The starting design was a nanobody of 113 residues, set against a largely helical surface of an RNA polymerase sigma-70 region 2 domain-containing protein from Puia dinghuensis. All structures and effects described here came from computation, not from experiment.

Target sequence: MKNQAPKPKTQQAMKEMDPYAEEQELLLALEKREVKAFLRLFKDYNDDLMIFAYSQLNNQKKAEETVQELFEELWSAGRFKEIKPPIYKFLVGELSRICESKISQ

Starting nanobody: QVQLQESGGGLVQPGGSLRLSCAASGTTVSETLMGWYRQAPGKERELVASISRNGRTRYAESVEGRFTISRDNVKNTLYLQMNSLKPEDTAMYYCRDILTRSWGQGTQVTVSS

This is the structural model for those sequences.
Amino acid sequence: MKNQAPKPKTQQAMKEMDPYAEEQELLLALEKREVKAFLRLFKDYNDDLMIFAYSQLNNQKKAEETVQELFEELWSAGRFKEIKPPIYKFLVGELSRICESKISQ
Amino acid sequence: QVQLQESGGGLVQPGGSLRLSCAASGTTVSETLMGWYRQAPGKERELVASISRNGRTRYAESVEGRFTISRDNVKNTLYLQMNSLKPEDTAMYYCRDILTRSWGQGTQVTVSS
Repeated sequence: MKNQAPKPKTQQAMKEMDPYAEEQELLLALEKREVKAFLRLFKDYNDDLMIFAYSQLNNQKKAEETVQELFEELWSAGRFKEIKPPIYKFLVGELSRICESKISQ
Repeated sequence: QVQLQESGGGLVQPGGSLRLSCAASGTTVSETLMGWYRQAPGKERELVASISRNGRTRYAESVEGRFTISRDNVKNTLYLQMNSLKPEDTAMYYCRDILTRSWGQGTQVTVSS
């Protein structure tokens, strides 16, 4: 049976096609290193993480670099198995640690 | 659970002033990253001002010099003083605890003659 259905015609059908709607689904896909899951992680959290990093560092460029460092470390080191829900709490915790190390420099 | 209740919105003429309040429970405003957001009709919600645990503030460029974020740690309340209001400041204003991603229900500010 082909998996090419017609475009969804209702908002309910479109939501049922979102493979990352639940945090558990997103985490499983991240553990498999799916690029779309990583892009979804960035889309969902980058803006709030930027606001937090700026609040700690009082420097826009440093905040941008620090949030980028977080995402690059997660991806390159394959650390997605370490993430425990809620995902945002884990991300803020890791970002806080990185920010503290930069303030101490 | 975090609960945030905004008040102080209303109708005001251009050039006027309003003070918004946000009473918080389930979180301590001095121990988190608090912010005010706004959403105008047909636009995305945007950060207007934030205040960090150590009291450092940040403002959107469109409101800097006119708006002041502050808090009363005894009353556990966040404030937004809005001066020199313009029609483009018309929006629903929301209080937010950014570290828990918790929202208030909003208070309407309308700037019109």

Residues are numbered sequentially along each chain, not by an antibody scheme. The binder's Leu33, in CDR1, rested on the target's Ile51, Phe52 and Ser55, and framework Leu47 also met Ile51. From CDR2, Arg56 reached the target's Ser55 and Asn58, while Arg58 reached its Tyr54 and Gln60. In CDR3, Ile98 and Leu99 lay against the target's Ile51 and Phe52 respectively, and Arg96 and Arg101 both formed salt bridges with its Asp48.

## Trial 1: L99F

The replacement L99F, in CDR3, was predicted to weaken binding. Leucine had packed against the target's Phe52, whereas phenylalanine lay against Val92 instead. The rigid ring apparently gave up a useful contact for one that did not compensate, and the starting design remained the current lead.

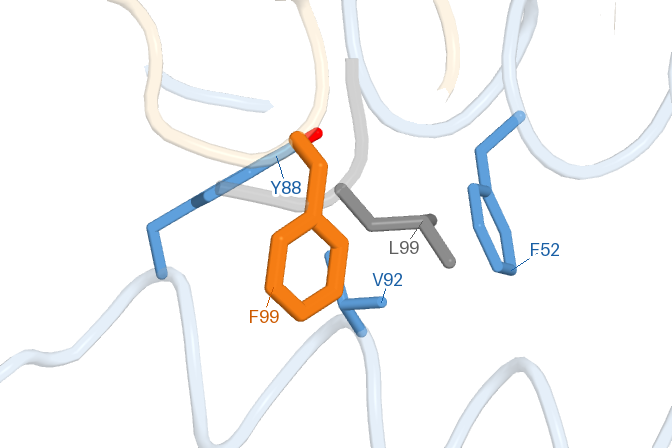
L99F, with the old side chain in gray, the new one in orange, and the target's Phe52, Tyr88 and Val92 in blue. Here and below, any dashes link polar atoms that lie close in one sampled model; the description keeps to bonds found in a majority of the models.

## Trial 2: R96D

With R96D, the nanobody was far less likely to bind, by the model. Arg96 had paired with the target's Asp48, and the variant could not be placed reliably. Aspartate would remove that salt bridge and bring like charges together, a plausible reason for the loss.

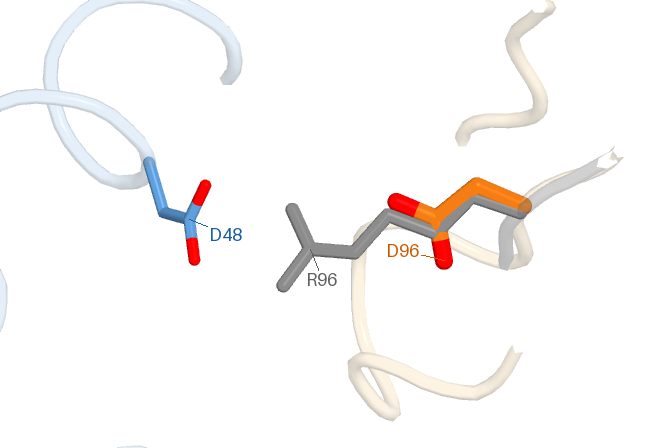
R96D near the target's Asp48, with the variant laid onto the earlier pose.

## Trial 3: R53F

R53F, in CDR2, was predicted to weaken binding greatly. Arginine had only grazed the target's Phe52 and Gln56, and phenylalanine still brushed Gln56. So small a change in contacts did not explain so large an effect.

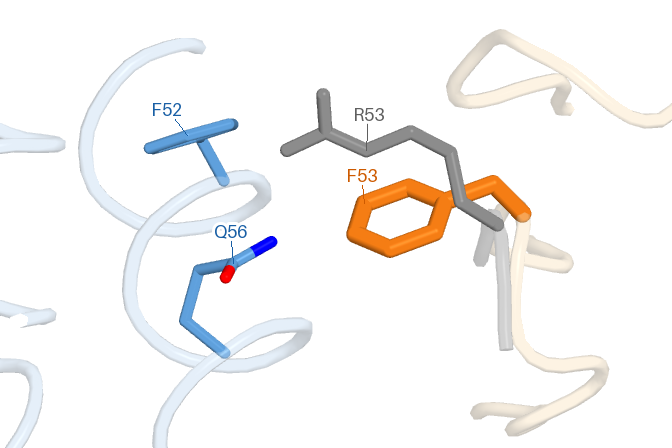
R53F beside the target's Phe52 and Gln56.

## Trial 4: I98Y and R101L

Together, I98Y and R101L made binding far less likely, by the model. Ile98 had packed on the target's Ile51 and made a backbone hydrogen bond to Tyr88. Arg101, besides its salt bridge, had hydrogen-bonded to the backbone of the target's Asp44 and lain against Tyr45 and Tyr88. No dependable pose emerged. Leucine cannot supply those polar contacts and tyrosine may have been too bulky, but their effects could not be separated.

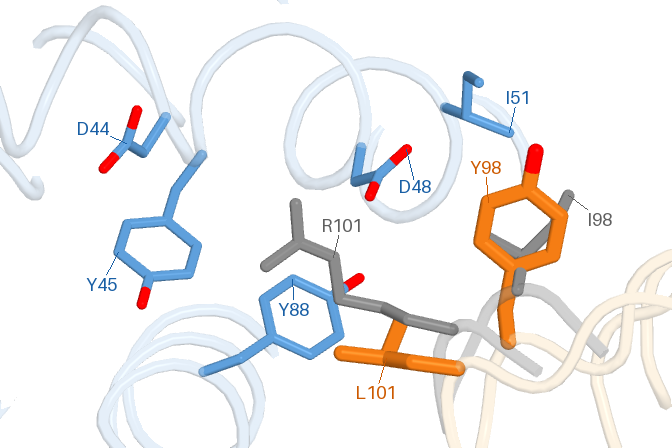
I98Y and R101L overlaid on the earlier pose, with the target's Asp44, Tyr45, Asp48, Ile51 and Tyr88.

## Trial 5: L99F and R101Y

Much weaker binding was predicted for L99F with R101Y, and the model found no convincing arrangement of the two proteins. L99F alone had cost less, which suggested that R101Y added to the damage, perhaps because a neutral ring cannot form a salt bridge with the target's Asp48.

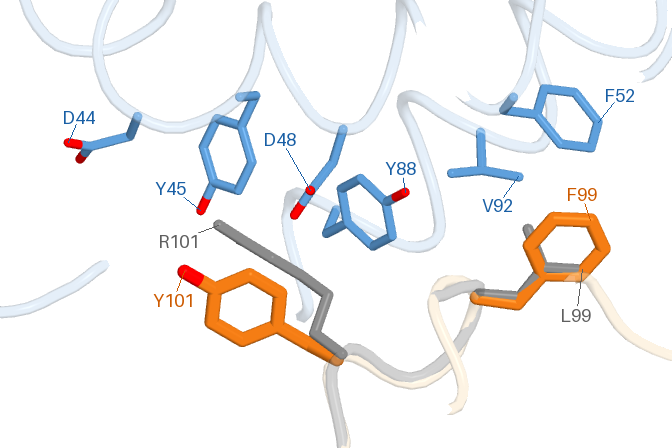
L99F and R101Y on the earlier pose, among the target's Asp44, Tyr45, Asp48, Phe52, Tyr88 and Val92.

## Trial 6: R58E

The CDR2 replacement R58E left the design far less likely to bind, by the model. Arginine had rested on the target's Tyr54 and hydrogen-bonded to Gln60. Glutamate may have fitted this spot poorly, but without a trustworthy pose the cause could not be assigned to charge, shape or any single contact.

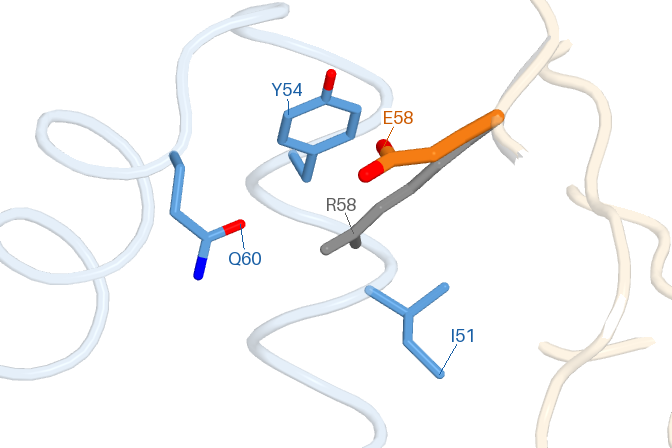
R58E superimposed on the earlier pose, with the target's Ile51, Tyr54 and Gln60.

## Trial 7: R53K

R53K was predicted to strengthen binding. Where arginine had lightly touched the target's Phe52 and Gln56, lysine made no lasting contact, so no new interaction accounted for the gain. A slimmer, flexible side chain that kept the positive charge may simply have suited the rim of the interface. This variant became the current lead.

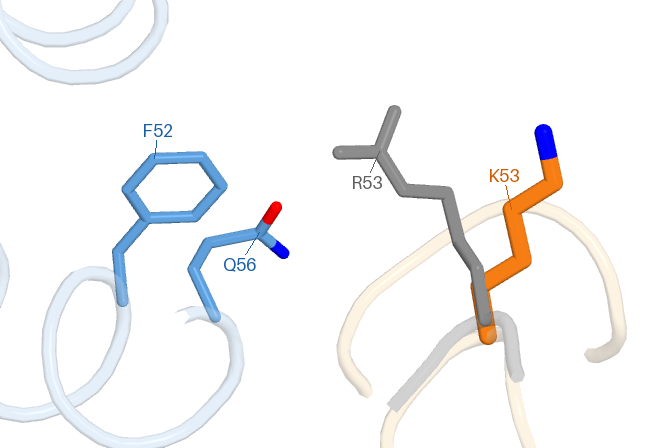
R53K with the target's Phe52 and Gln56.

## Trial 8: I98L

By the model, I98L made the nanobody less likely to bind. In the current lead, Ile98 packed against the target's Ile51 without the backbone hydrogen bond to Tyr88 seen at the start. Leucine kept the packing and regained that bond, so the contacts did not account for the decline. Isoleucine's branching close to the backbone may have held the loop in a better shape.

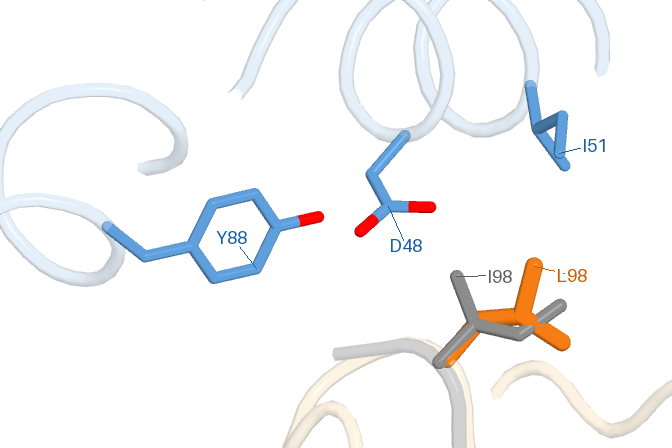
I98L beside the target's Asp48, Ile51 and Tyr88.

## Trial 9: I98Q and R101F

Combining I98Q with R101F was predicted to weaken binding sharply, and the variant's placement was uncertain. Glutamine would put a polar group against the target's Ile51, while phenylalanine could not reproduce arginine's bonds to the target's Asp44 and Asp48. Either change, or both, could have been responsible.

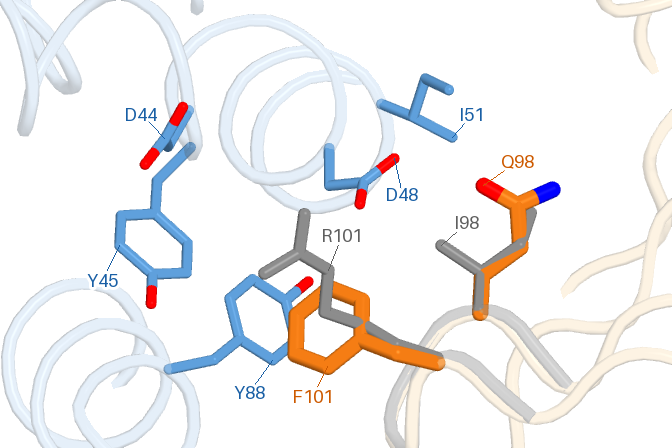
I98Q and R101F laid onto the earlier pose, with the target's Asp44, Tyr45, Asp48, Ile51 and Tyr88.

## Trial 10: R96P

Binding became far less likely with R96P, by the model, which gave no reliable pose. Proline offers no charge to pair with the target's Asp48, and it may also have distorted the backbone at the base of CDR3. As with aspartate, loss of the salt bridge was a likely contributor.

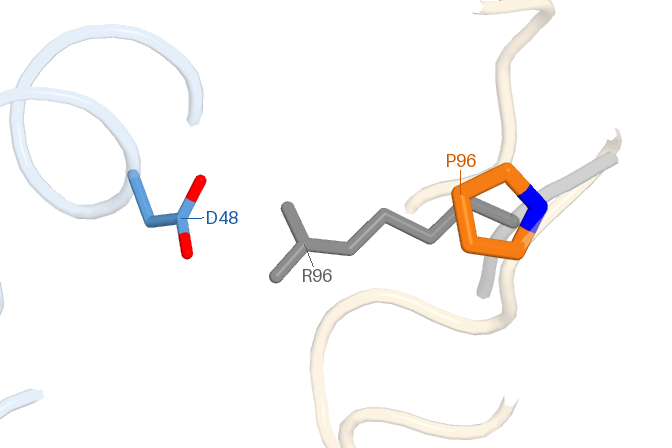
R96P placed on the earlier pose, near the target's Asp48.

## Trial 11: R56K and R58G

The CDR2 pair R56K and R58G was predicted to weaken binding. The binder's Arg56 had packed against the target's Asn58, whereas lysine only skimmed Ser55 and Gln56. Glycine, having no side chain, lost the contacts with the target's Tyr54 and Gln60. The loop seemed to have loosened its hold, though neither replacement was tested alone.

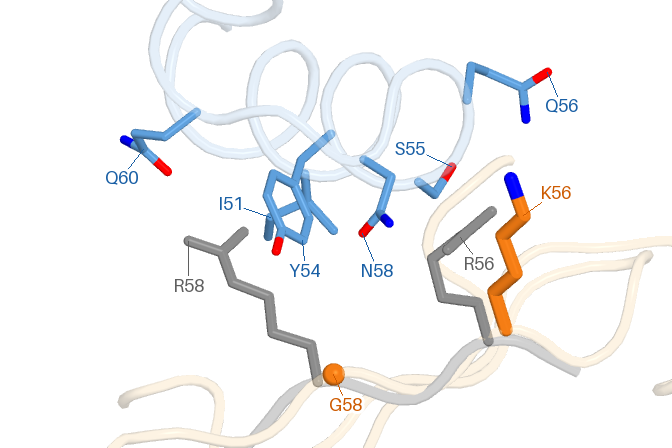
R56K and R58G with the target's Tyr54, Ser55, Gln56, Asn58 and Gln60.

## Trial 12: R96Y and L99D

A variant carrying R96Y and L99D was far less likely to bind, by the model, and had no well-defined position on the target. Tyrosine could not keep the salt bridge to the target's Asp48, and aspartate would put a charge where leucine had covered the target's Phe52. Both were plausible costs, since burying an unpaired charge is generally unfavorable.

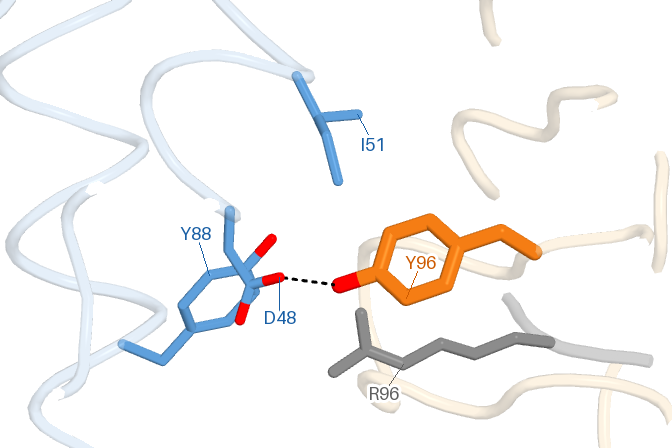
R96Y with the target's Asp48, Ile51 and Tyr88.

## Trial 13: R96N and L99R

Weaker binding was predicted for R96N with L99R. The nanobody took up a different pose, in which Asn96 hydrogen-bonded to the target's Tyr54 and Arg99 just reached its Gln60. These contacts appeared to be a poor exchange for the salt bridge to Asp48 and the packing on Phe52. The current lead still carried only R53K.

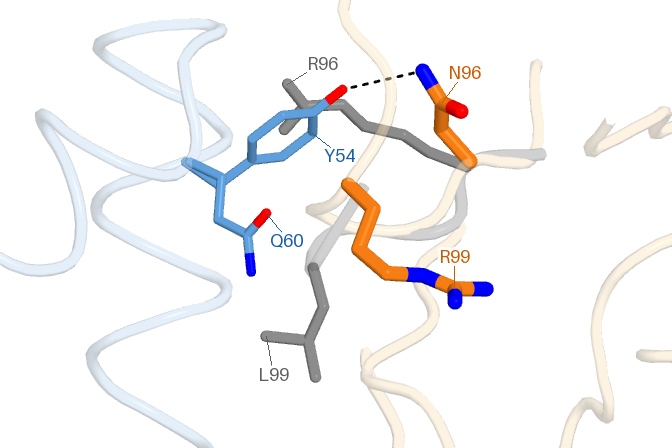
R96N and L99R near the target's Tyr54 and Gln60, with the old binder laid onto the new pose.

## Trial 14: S52N

S52N, in CDR2, made the design more likely to bind, by the model. Serine had made only glancing contact with the target's Ser55, while asparagine hydrogen-bonded to that residue's backbone. The longer side chain probably spanned a gap that the hydroxyl could not. S52N joined R53K in the current lead.

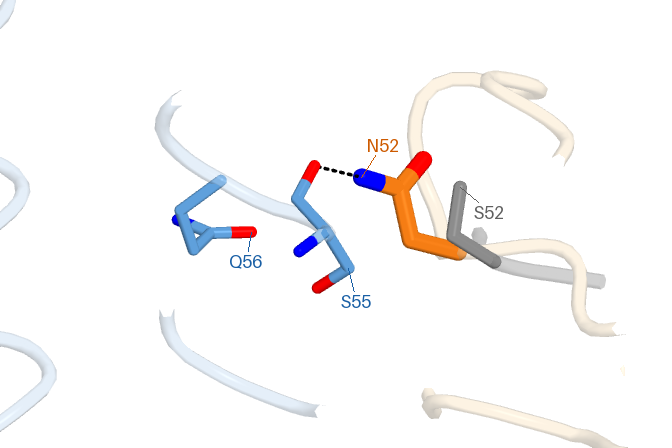
S52N beside the target's Ser55 and Gln56.

## Trial 15: R101K

R101K was predicted to weaken binding severely. Arginine had engaged the target's Asp44, Tyr45, Asp48 and Tyr88, and with lysine no credible pose remained. Positive charge alone was apparently insufficient. Arginine's flat guanidinium group can donate hydrogen bonds in several directions while lying against aromatic rings, a combination that lysine matches poorly.

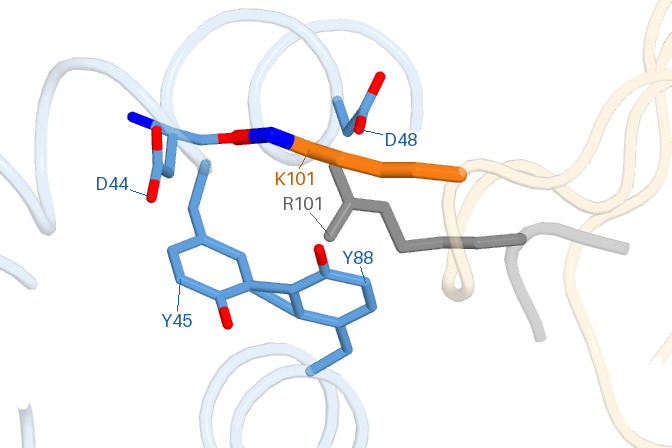
R101K overlaid on the earlier pose, with the target's Asp44, Tyr45, Asp48 and Tyr88.

## Trial 16: R58D and L99M

Made together, R58D and L99M were predicted to strengthen binding. Methionine kept leucine's contact with the target's Phe52 and added Val92, its flexible chain touching both where phenylalanine had met only Val92. Asp58 packed on the target's Tyr54, as Arg58 had in the current lead. Nearby, the binder's Arg56 traded hydrogen bonds to the backbones of the target's Ser55 and Gln56 for one to Asn58.

Neither replacement could be credited alone, but the result argued against negative charge as the whole explanation for R58E. Both were carried forward.

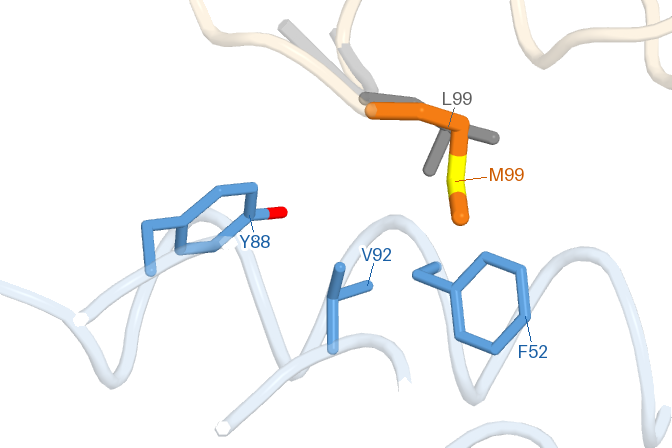
L99M with the target's Phe52, Tyr88 and Val92.

## Trial 17: R56L and R101D

With R56L and R101D, the nanobody was far less likely to bind, by the model, and could not be positioned with confidence. Leucine's side chain could not keep the hydrogen bond to the target's Asn58, and aspartate would face the target's Asp48 with a like charge. The earlier R101K result suggested that losing Arg101 could have been enough. Neither replacement was kept.

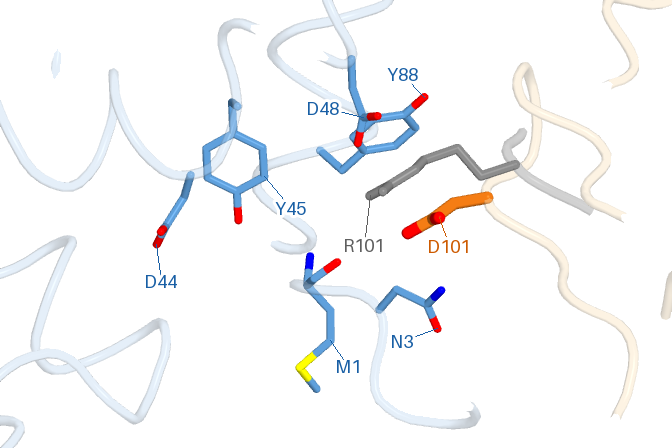
R101D near the target's Asp44, Tyr45, Asp48 and Tyr88.

## The final design and what the target wants

The best design came from trial 16 and carried S52N, R53K, R58D and L99M. It was far more likely to bind than the starting design, by the model, and its interface was predicted with confidence.

Final nanobody: QVQLQESGGGLVQPGGSLRLSCAASGTTVSETLMGWYRQAPGKERELVASINKNGRTDYAESVEGRFTISRDNVKNTLYLQMNSLKPEDTAMYYCRDIMTRSWGQGTQVTVSS

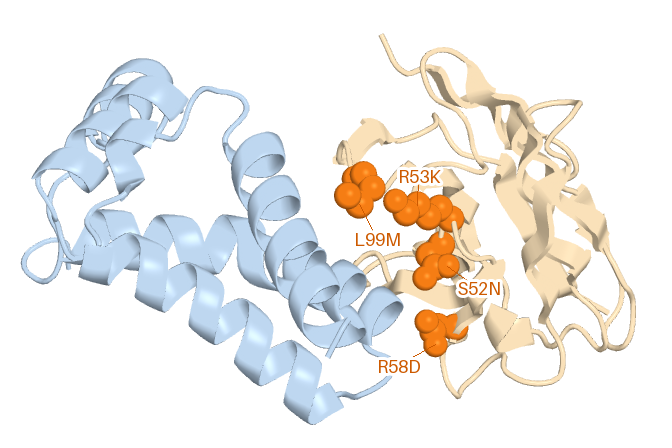
The final complex, with the target in pale blue, the binder in pale orange, and the side chains changed from the start as orange spheres.

The predictions favored arginines at binder positions 96 and 101, both paired with the target's Asp48. Every variant that replaced either one fared worse, even with lysine at 101. Beside this charged anchor, the best design covered the target's Ile51, Phe52 and Val92 with nonaromatic hydrophobic side chains: isoleucine at 98, methionine at 99, and Leu33 and Leu47, which were never varied.

In CDR2, the predictions favored an asparagine at 52 that could reach the backbone of the target's Ser55, and lysine at 53. The binder's Arg56 supplied a hydrogen bond to the target's Asn58, and its Asp58, tested only alongside Met99, maintained the packing on the target's Tyr54. The single replacements to avoid, besides those of the anchoring arginines, were phenylalanine at 53 or 99, glutamate at 58 and leucine at 98. Glycine at 58 and polar or charged residues at 98 and 99 also appeared unfavorable, though each was seen only with a second replacement.